Client: The target is a DinB-like domain-containing protein from Gammaproteobacteria.

Target sequence: MPHPVTYCSQEMLEQGERLLRDLPADAYSAVPPGGGSTIGQHIRHMLDHYQCLMNAEHGRVDYDVRHRGSVVETDIGTARALIADLLAWVRTLDDEALSQAIVVRSEVSLCRTVCAEVGSTIGRELMFLSSHMVHHQAIVALIAKSLSVPVEPGLGLAPATRSYLRAVG

Starting binder sequence: SNFGDITDEDVEFLEEALEYLLEERARGGDPFFIEQLIIFAESLLKYAETGEANFTPQYAQDMLEFIQDYFENN

Consultant: All structures and binding effects here are computed, not measured.

Client: The binder's F32, in helix 2, rests against the target's S37, Q41, H42, H45 and H136. What does F32->M do to predicted affinity?

Consultant: It raises it, so this design becomes the baseline. M32 keeps all those contacts except S37. A flexible side chain may settle more easily among the histidines, though the contacts alone don't explain the gain.

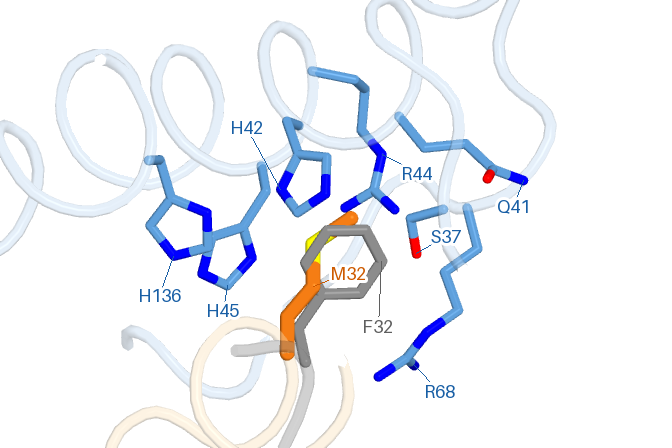
F32->M near the target's Q41, H42, H45 and H136, with the old side chain gray, the new one orange and target residues blue. Dashes in these pictures mark polar contacts in a single prediction; the description keeps to bonds found in a majority of the models.

Client: Also in helix 2, F40 lies on the target's L142. Relative to the baseline, is F40->W a tighter or looser binder?

Consultant: Tighter in the prediction, and it carries forward. W40 reaches I139 as well as L142, and the binder's D30 gains a hydrogen bond to the target's H132. The larger ring probably covers more of this hydrophobic patch.

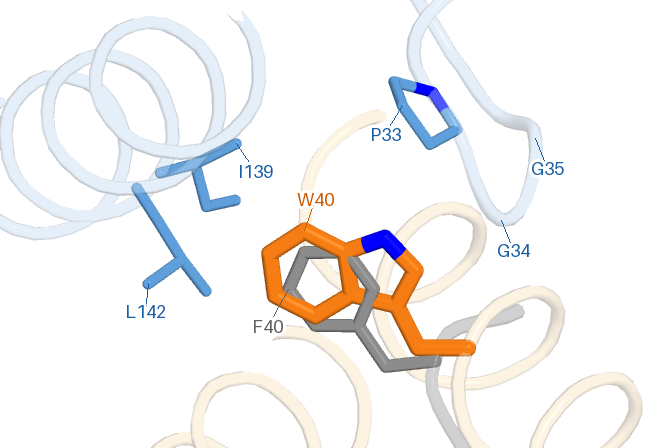
F40->W with the target's P33, G34, G35, I139 and L142.

Client: The binder's Q36 hydrogen-bonds to the target's H42 and the backbone of G35 and S37, and touches G36 and I139. F66, in helix 3, covers the target's A138, I139 and L142. With Q36->E/F66->I, does the binder become less sticky?

Consultant: Yes, much less, by prediction, so the baseline stays. E36 loses the bond to G35, and I66 retains only L142. Glutamate lacks glutamine's amide hydrogens for donating to a backbone carbonyl, and isoleucine spans less surface. Either could account for the drop.

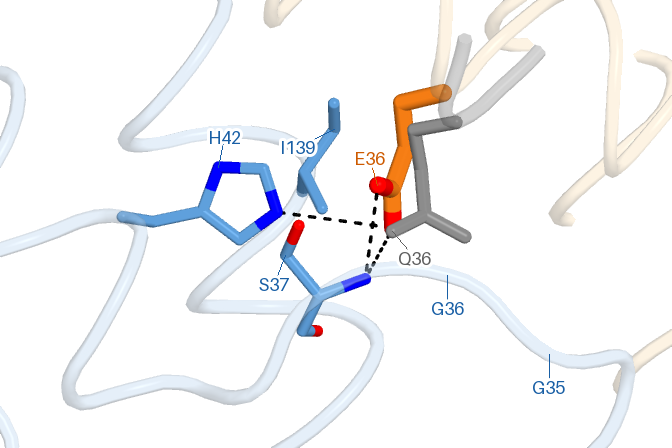
Q36->E with the target's G35, G36, S37, H42 and I139.

Client: Neither L22 in the binder's helix 1 nor Q58 in helix 3 has a lasting contact with the target. What does L22->E/Q58->E do to affinity?

Consultant: It is predicted to raise it, and both mutations join the baseline. Neither glutamate makes a steady contact in this design, although the binder's D62 now lies against the target's K145. Extra negative charge near that lysine might help, but the cause is unclear.

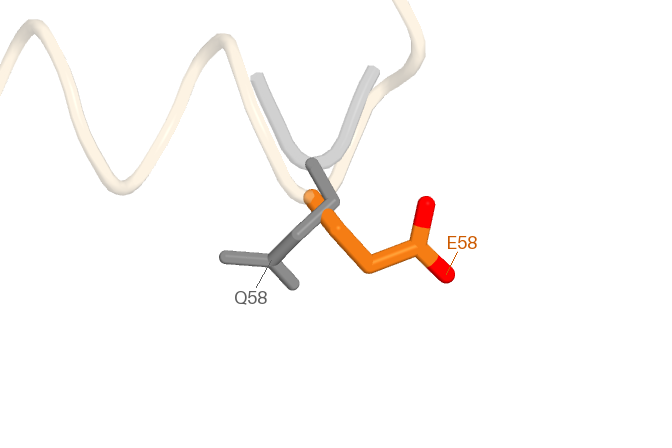
Q58->E, with no target residue close enough to be drawn.

Client: In the binder's loop before helix 3, N54 touches the target's P33 and hydrogen-bonds to the G34 backbone, while F55 leans on both. Is N54->Q/F55->W tighter or looser than the baseline?

Consultant: Looser, as modelled, and it is set aside. Q54 loses the hydrogen bond and only grazes P33, while W55 reaches no new partner. Asparagine's shorter reach may suit this backbone, though the tryptophan could also be responsible.

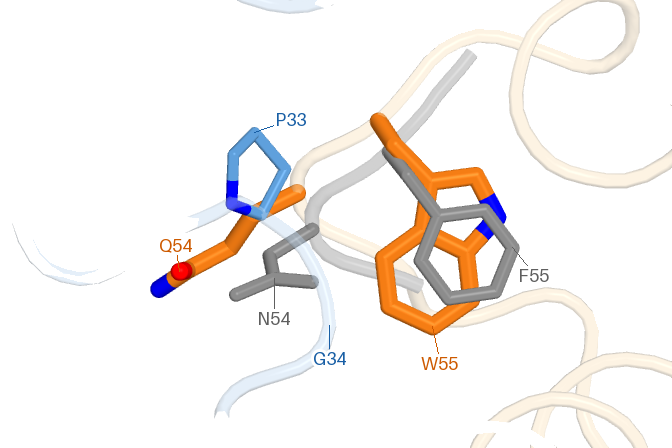
N54->Q/F55->W with the target's P33 and G34.

Client: A26, in helix 1, just brushes the target's L110. Y59, in helix 3, sits against the target's P33, L142 and S146. Does A26->D/Y59->H make the binder less sticky?

Consultant: No, it is expected to be stickier, and becomes the baseline. H59 keeps the tyrosine's partners and adds a hydrogen bond to the P33 backbone, while D26 stays marginal. The binder's D30 also bonds to the target's H135, and its M63 meets G34. A compact ring that both packs and bonds is a plausible reason, but the mutations come together.

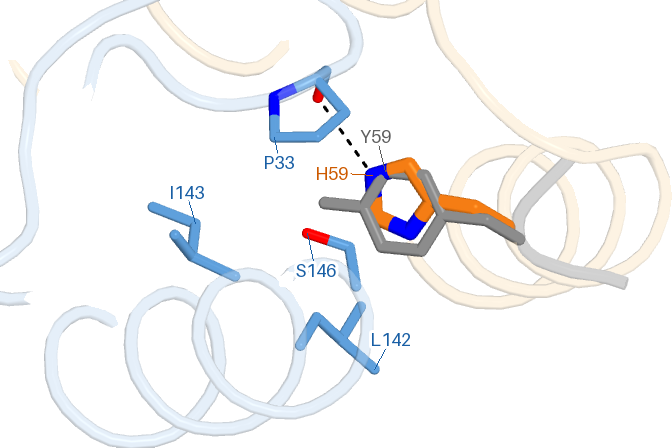
Y59->H with the target's P33, L142, I143 and S146.

Client: Back to the binder's Q36, with its hydrogen bonds to the target's G35, S37 and H42. What does Q36->L alone do to affinity?

Consultant: It sharply reduces predicted affinity, so Q36 stays. Leucine still touches the target's G36 and I139 but makes none of those bonds. New contacts from the binder's D30 and W40 don't compensate. The site apparently needs an amide that can both donate and accept hydrogen bonds, which also fits the glutamate result.

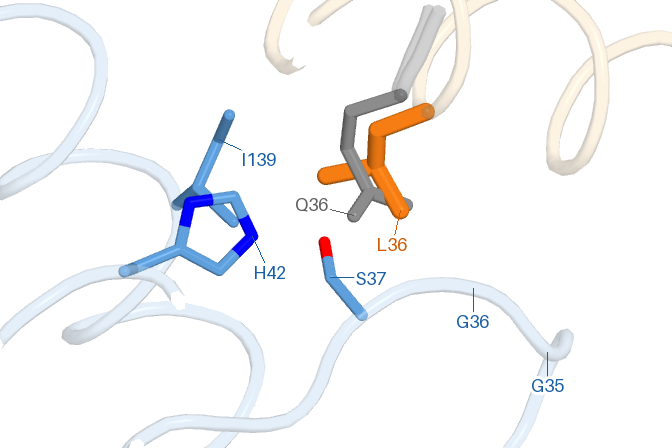
Q36->L with the target's G35, G36, S37, H42 and I139.

Client: In helix 2, F33 contacts the target's H135 and I139, and I39 lies over its G35 and G36. How does F33->W/I39->E compare with the baseline, tighter or looser?

Consultant: Far looser in the model, so neither is kept. W33 adds H136, but E39 loses G35, and the binder's D30 no longer bonds to H135. A carboxylate may sit poorly against a glycine loop with no positive charge to offer, or the bulkier ring may disturb D30.

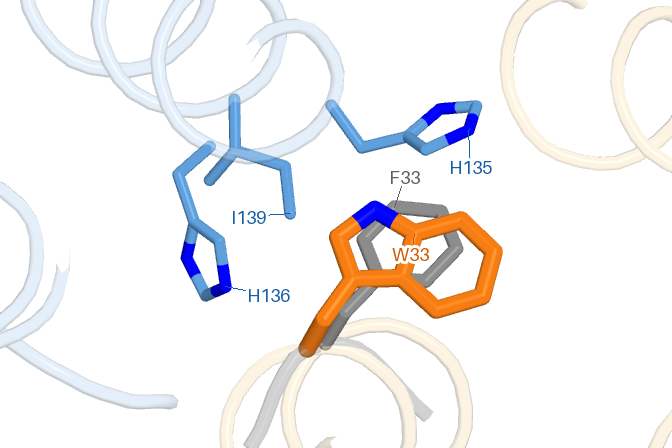
F33->W with the target's H135, H136 and I139.

Client: The binder's F55 rests on the target's P33 and G34. Its D62, in helix 3, touches L142 and forms a salt bridge with K145. Is the binder less sticky with F55->L/D62->Q?

Consultant: Yes, predicted binding weakens, and the baseline stands. L55 keeps both partners, but neutral Q62 retains only L142. A second salt bridge to K145, which the baseline makes through E58, also disappears, as do N54's contacts with the target loop. Lost charge pairing and a shifted binder loop are both plausible causes.

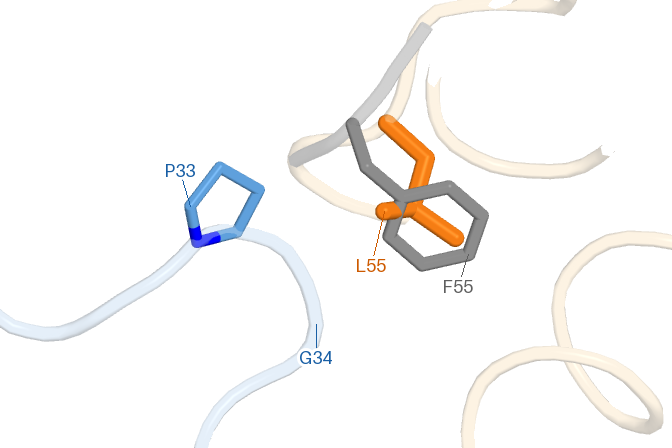
F55->L with the target's P33 and G34.

Client: The binder's D26 hardly reaches the target's L110. What does D26->L do to affinity?

Consultant: It leaves predicted affinity about the same, so D26 remains. Leucine also only skims L110, and the bond from the binder's D30 to H135 is lost at no evident cost. The position seems too peripheral for a hydrophobic side chain to bury much surface.

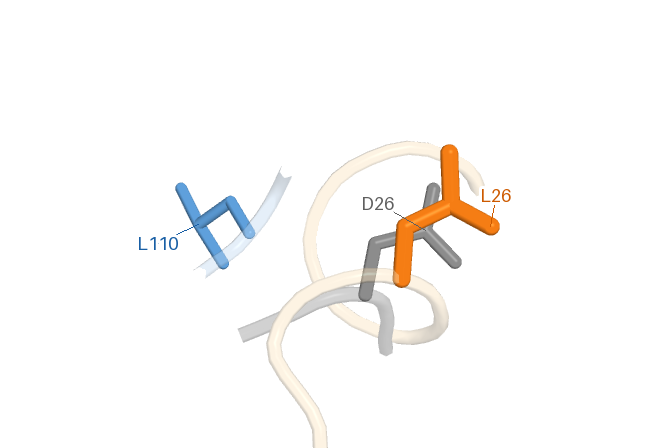
D26->L with the target's L110.

Client: M63, in the binder's helix 3, sits against the target's G34. Is M63->Q tighter or looser than the baseline?

Consultant: Looser, by computation, so methionine stays. Q63 trades that contact for a hydrogen bond to the P33 backbone. The binder's H59 switches its bond from P33 to S146, and the E58 salt bridge and D30's bond to H135 are lost. The new polar group seems to rearrange existing interactions at a net cost.

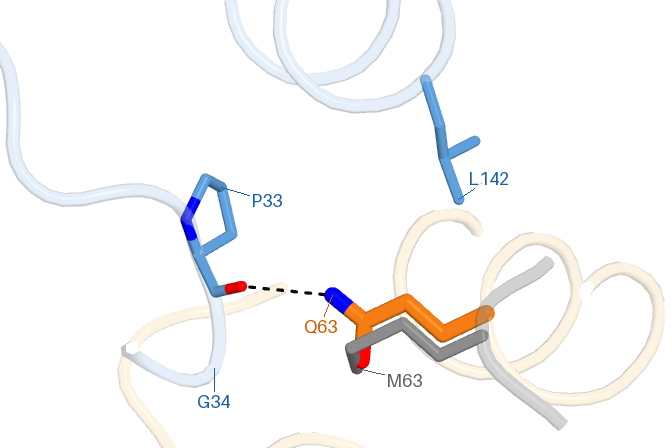
M63->Q with the target's P33, G34 and L142.

Client: Take F55 again, on the target's P33 and G34, and D62, on its L142 and K145. Does F55->M/D62->N make the binder less sticky?

Consultant: Yes, it is predicted to be less sticky, and is dropped. M55 and N62 make only glancing contact, both salt bridges to K145 vanish, and the binder's N54 again leaves the target loop. Asparagine has aspartate's shape without its charge, which suggests the charge matters, but losing the ring at 55 may contribute too.

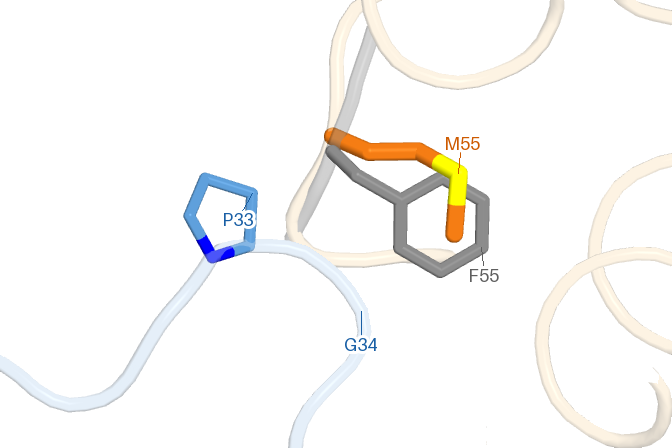
F55->M with the target's P33 and G34.

Client: Returning to the binder's D26, at the fringe of the target's L110, what does D26->Q do to affinity?

Consultant: Essentially nothing, in the prediction, and the baseline is unchanged. Q26 is just as marginal. Since aspartate, leucine and glutamine perform alike here, the earlier gain from A26->D/Y59->H more likely comes from H59.

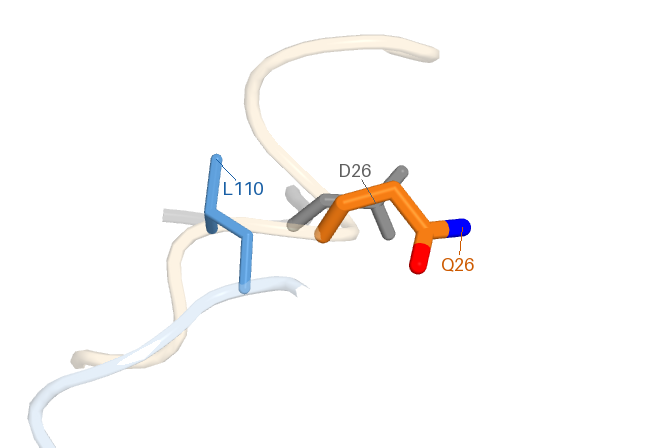
D26->Q with the target's L110.

Client: The binder's M32 nestles against the target's Q41, H42, H45 and H136. Is the reversal, M32->F, tighter or looser than the baseline?

Consultant: Neither; modelled affinity roughly matches, so M32 is retained. F32 recovers S37 and keeps the other partners, while the binder's D30 stops packing against H136. Methionine's earlier advantage doesn't recur in this background, so it may depend on the surrounding residues. Both side chains appear to fit.

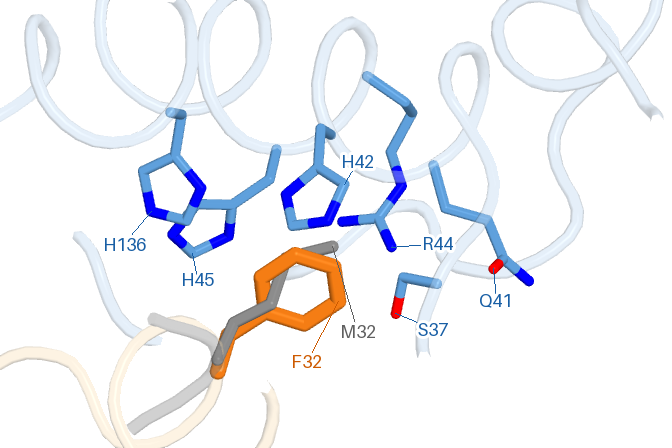
M32->F with the target's S37, Q41, H42, R44, H45 and H136.

Client: R27, in helix 1, now only grazes the target's L110, and F33 lies on its H135 and I139. With R27->A/F33->L, is the binder less sticky?

Consultant: No, it is predicted to be about equally sticky, and the baseline holds. A27 remains peripheral, and L33 keeps H135 but loses I139. A smaller hydrophobic side chain seems sufficient at 33, at least alongside A27.

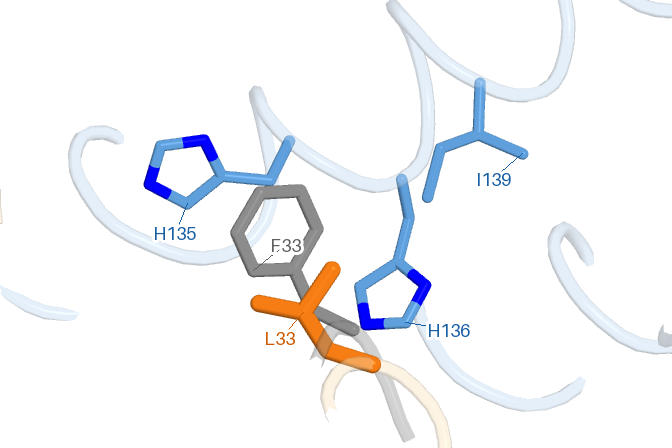
F33->L with the target's H135, H136 and I139.

Client: With F33 on the target's H135 and I139, and I39 over its G35 and G36, what does F33->N/I39->N do to affinity?

Consultant: It greatly reduces predicted affinity, so neither mutation is adopted. N33 leaves H135, hydrogen-bonds to H136 and still touches I139, while N39 keeps both glycines. The binder's D30 loses its bonds to H45 and H135. Burying polar amides in place of hydrophobic groups is probably costly. Both designs that make 39 polar fare badly, but each also changes 33.

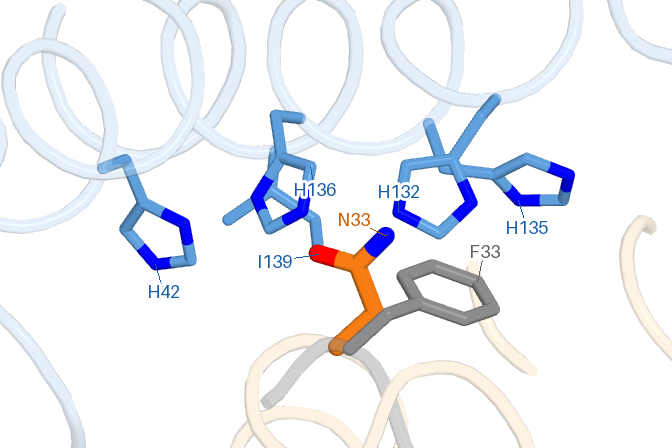
F33->N with the target's H42, H132, H135, H136 and I139.

Client: Which design is best overall?

Consultant: The one carrying L22->E/A26->D/F32->M/F40->W/Q58->E/Y59->H. It is predicted to bind far better than the start, with a confidently modelled interface.

Final sequence: SNFGDITDEDVEFLEEALEYLEEERDRGGDPMFIEQLIIWAESLLKYAETGEANFTPEHAQDMLEFIQDYFENN

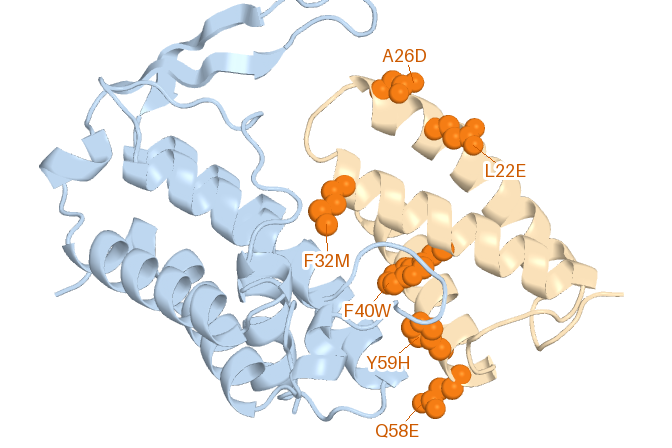
The final complex, with the target pale blue, the binder pale orange and side chains that differ from the start as orange spheres.

Client: What does this target want from a binder?

Consultant: The predictions favor glutamine at binder position 36, bonding to the target's H42 and the backbone of G35 and S37. Around it they favor hydrophobic side chains: methionine or phenylalanine at 32, phenylalanine or leucine at 33, and tryptophan at 40, which shares the target's I139 and L142 with the binder's F66. The binder's D30 bonds to the target's histidines, though no design varies it.

Along the target's loop from P33 to G36, the favored binder residues are I39, N54, F55, H59 and M63, with S43 adding a backbone bond. Acids at 58 and 62 pair with the target's K145. Apart from M63, support for these choices comes from paired mutations or contacts alone. Positions 26 and probably 27 are tolerant.

The predictions argue against leucine at 36 and glutamine at 63. Less certainly, they disfavor glutamate at 36, a polar residue at 39, a smaller side chain at 66, and replacing N54, F55 or D62.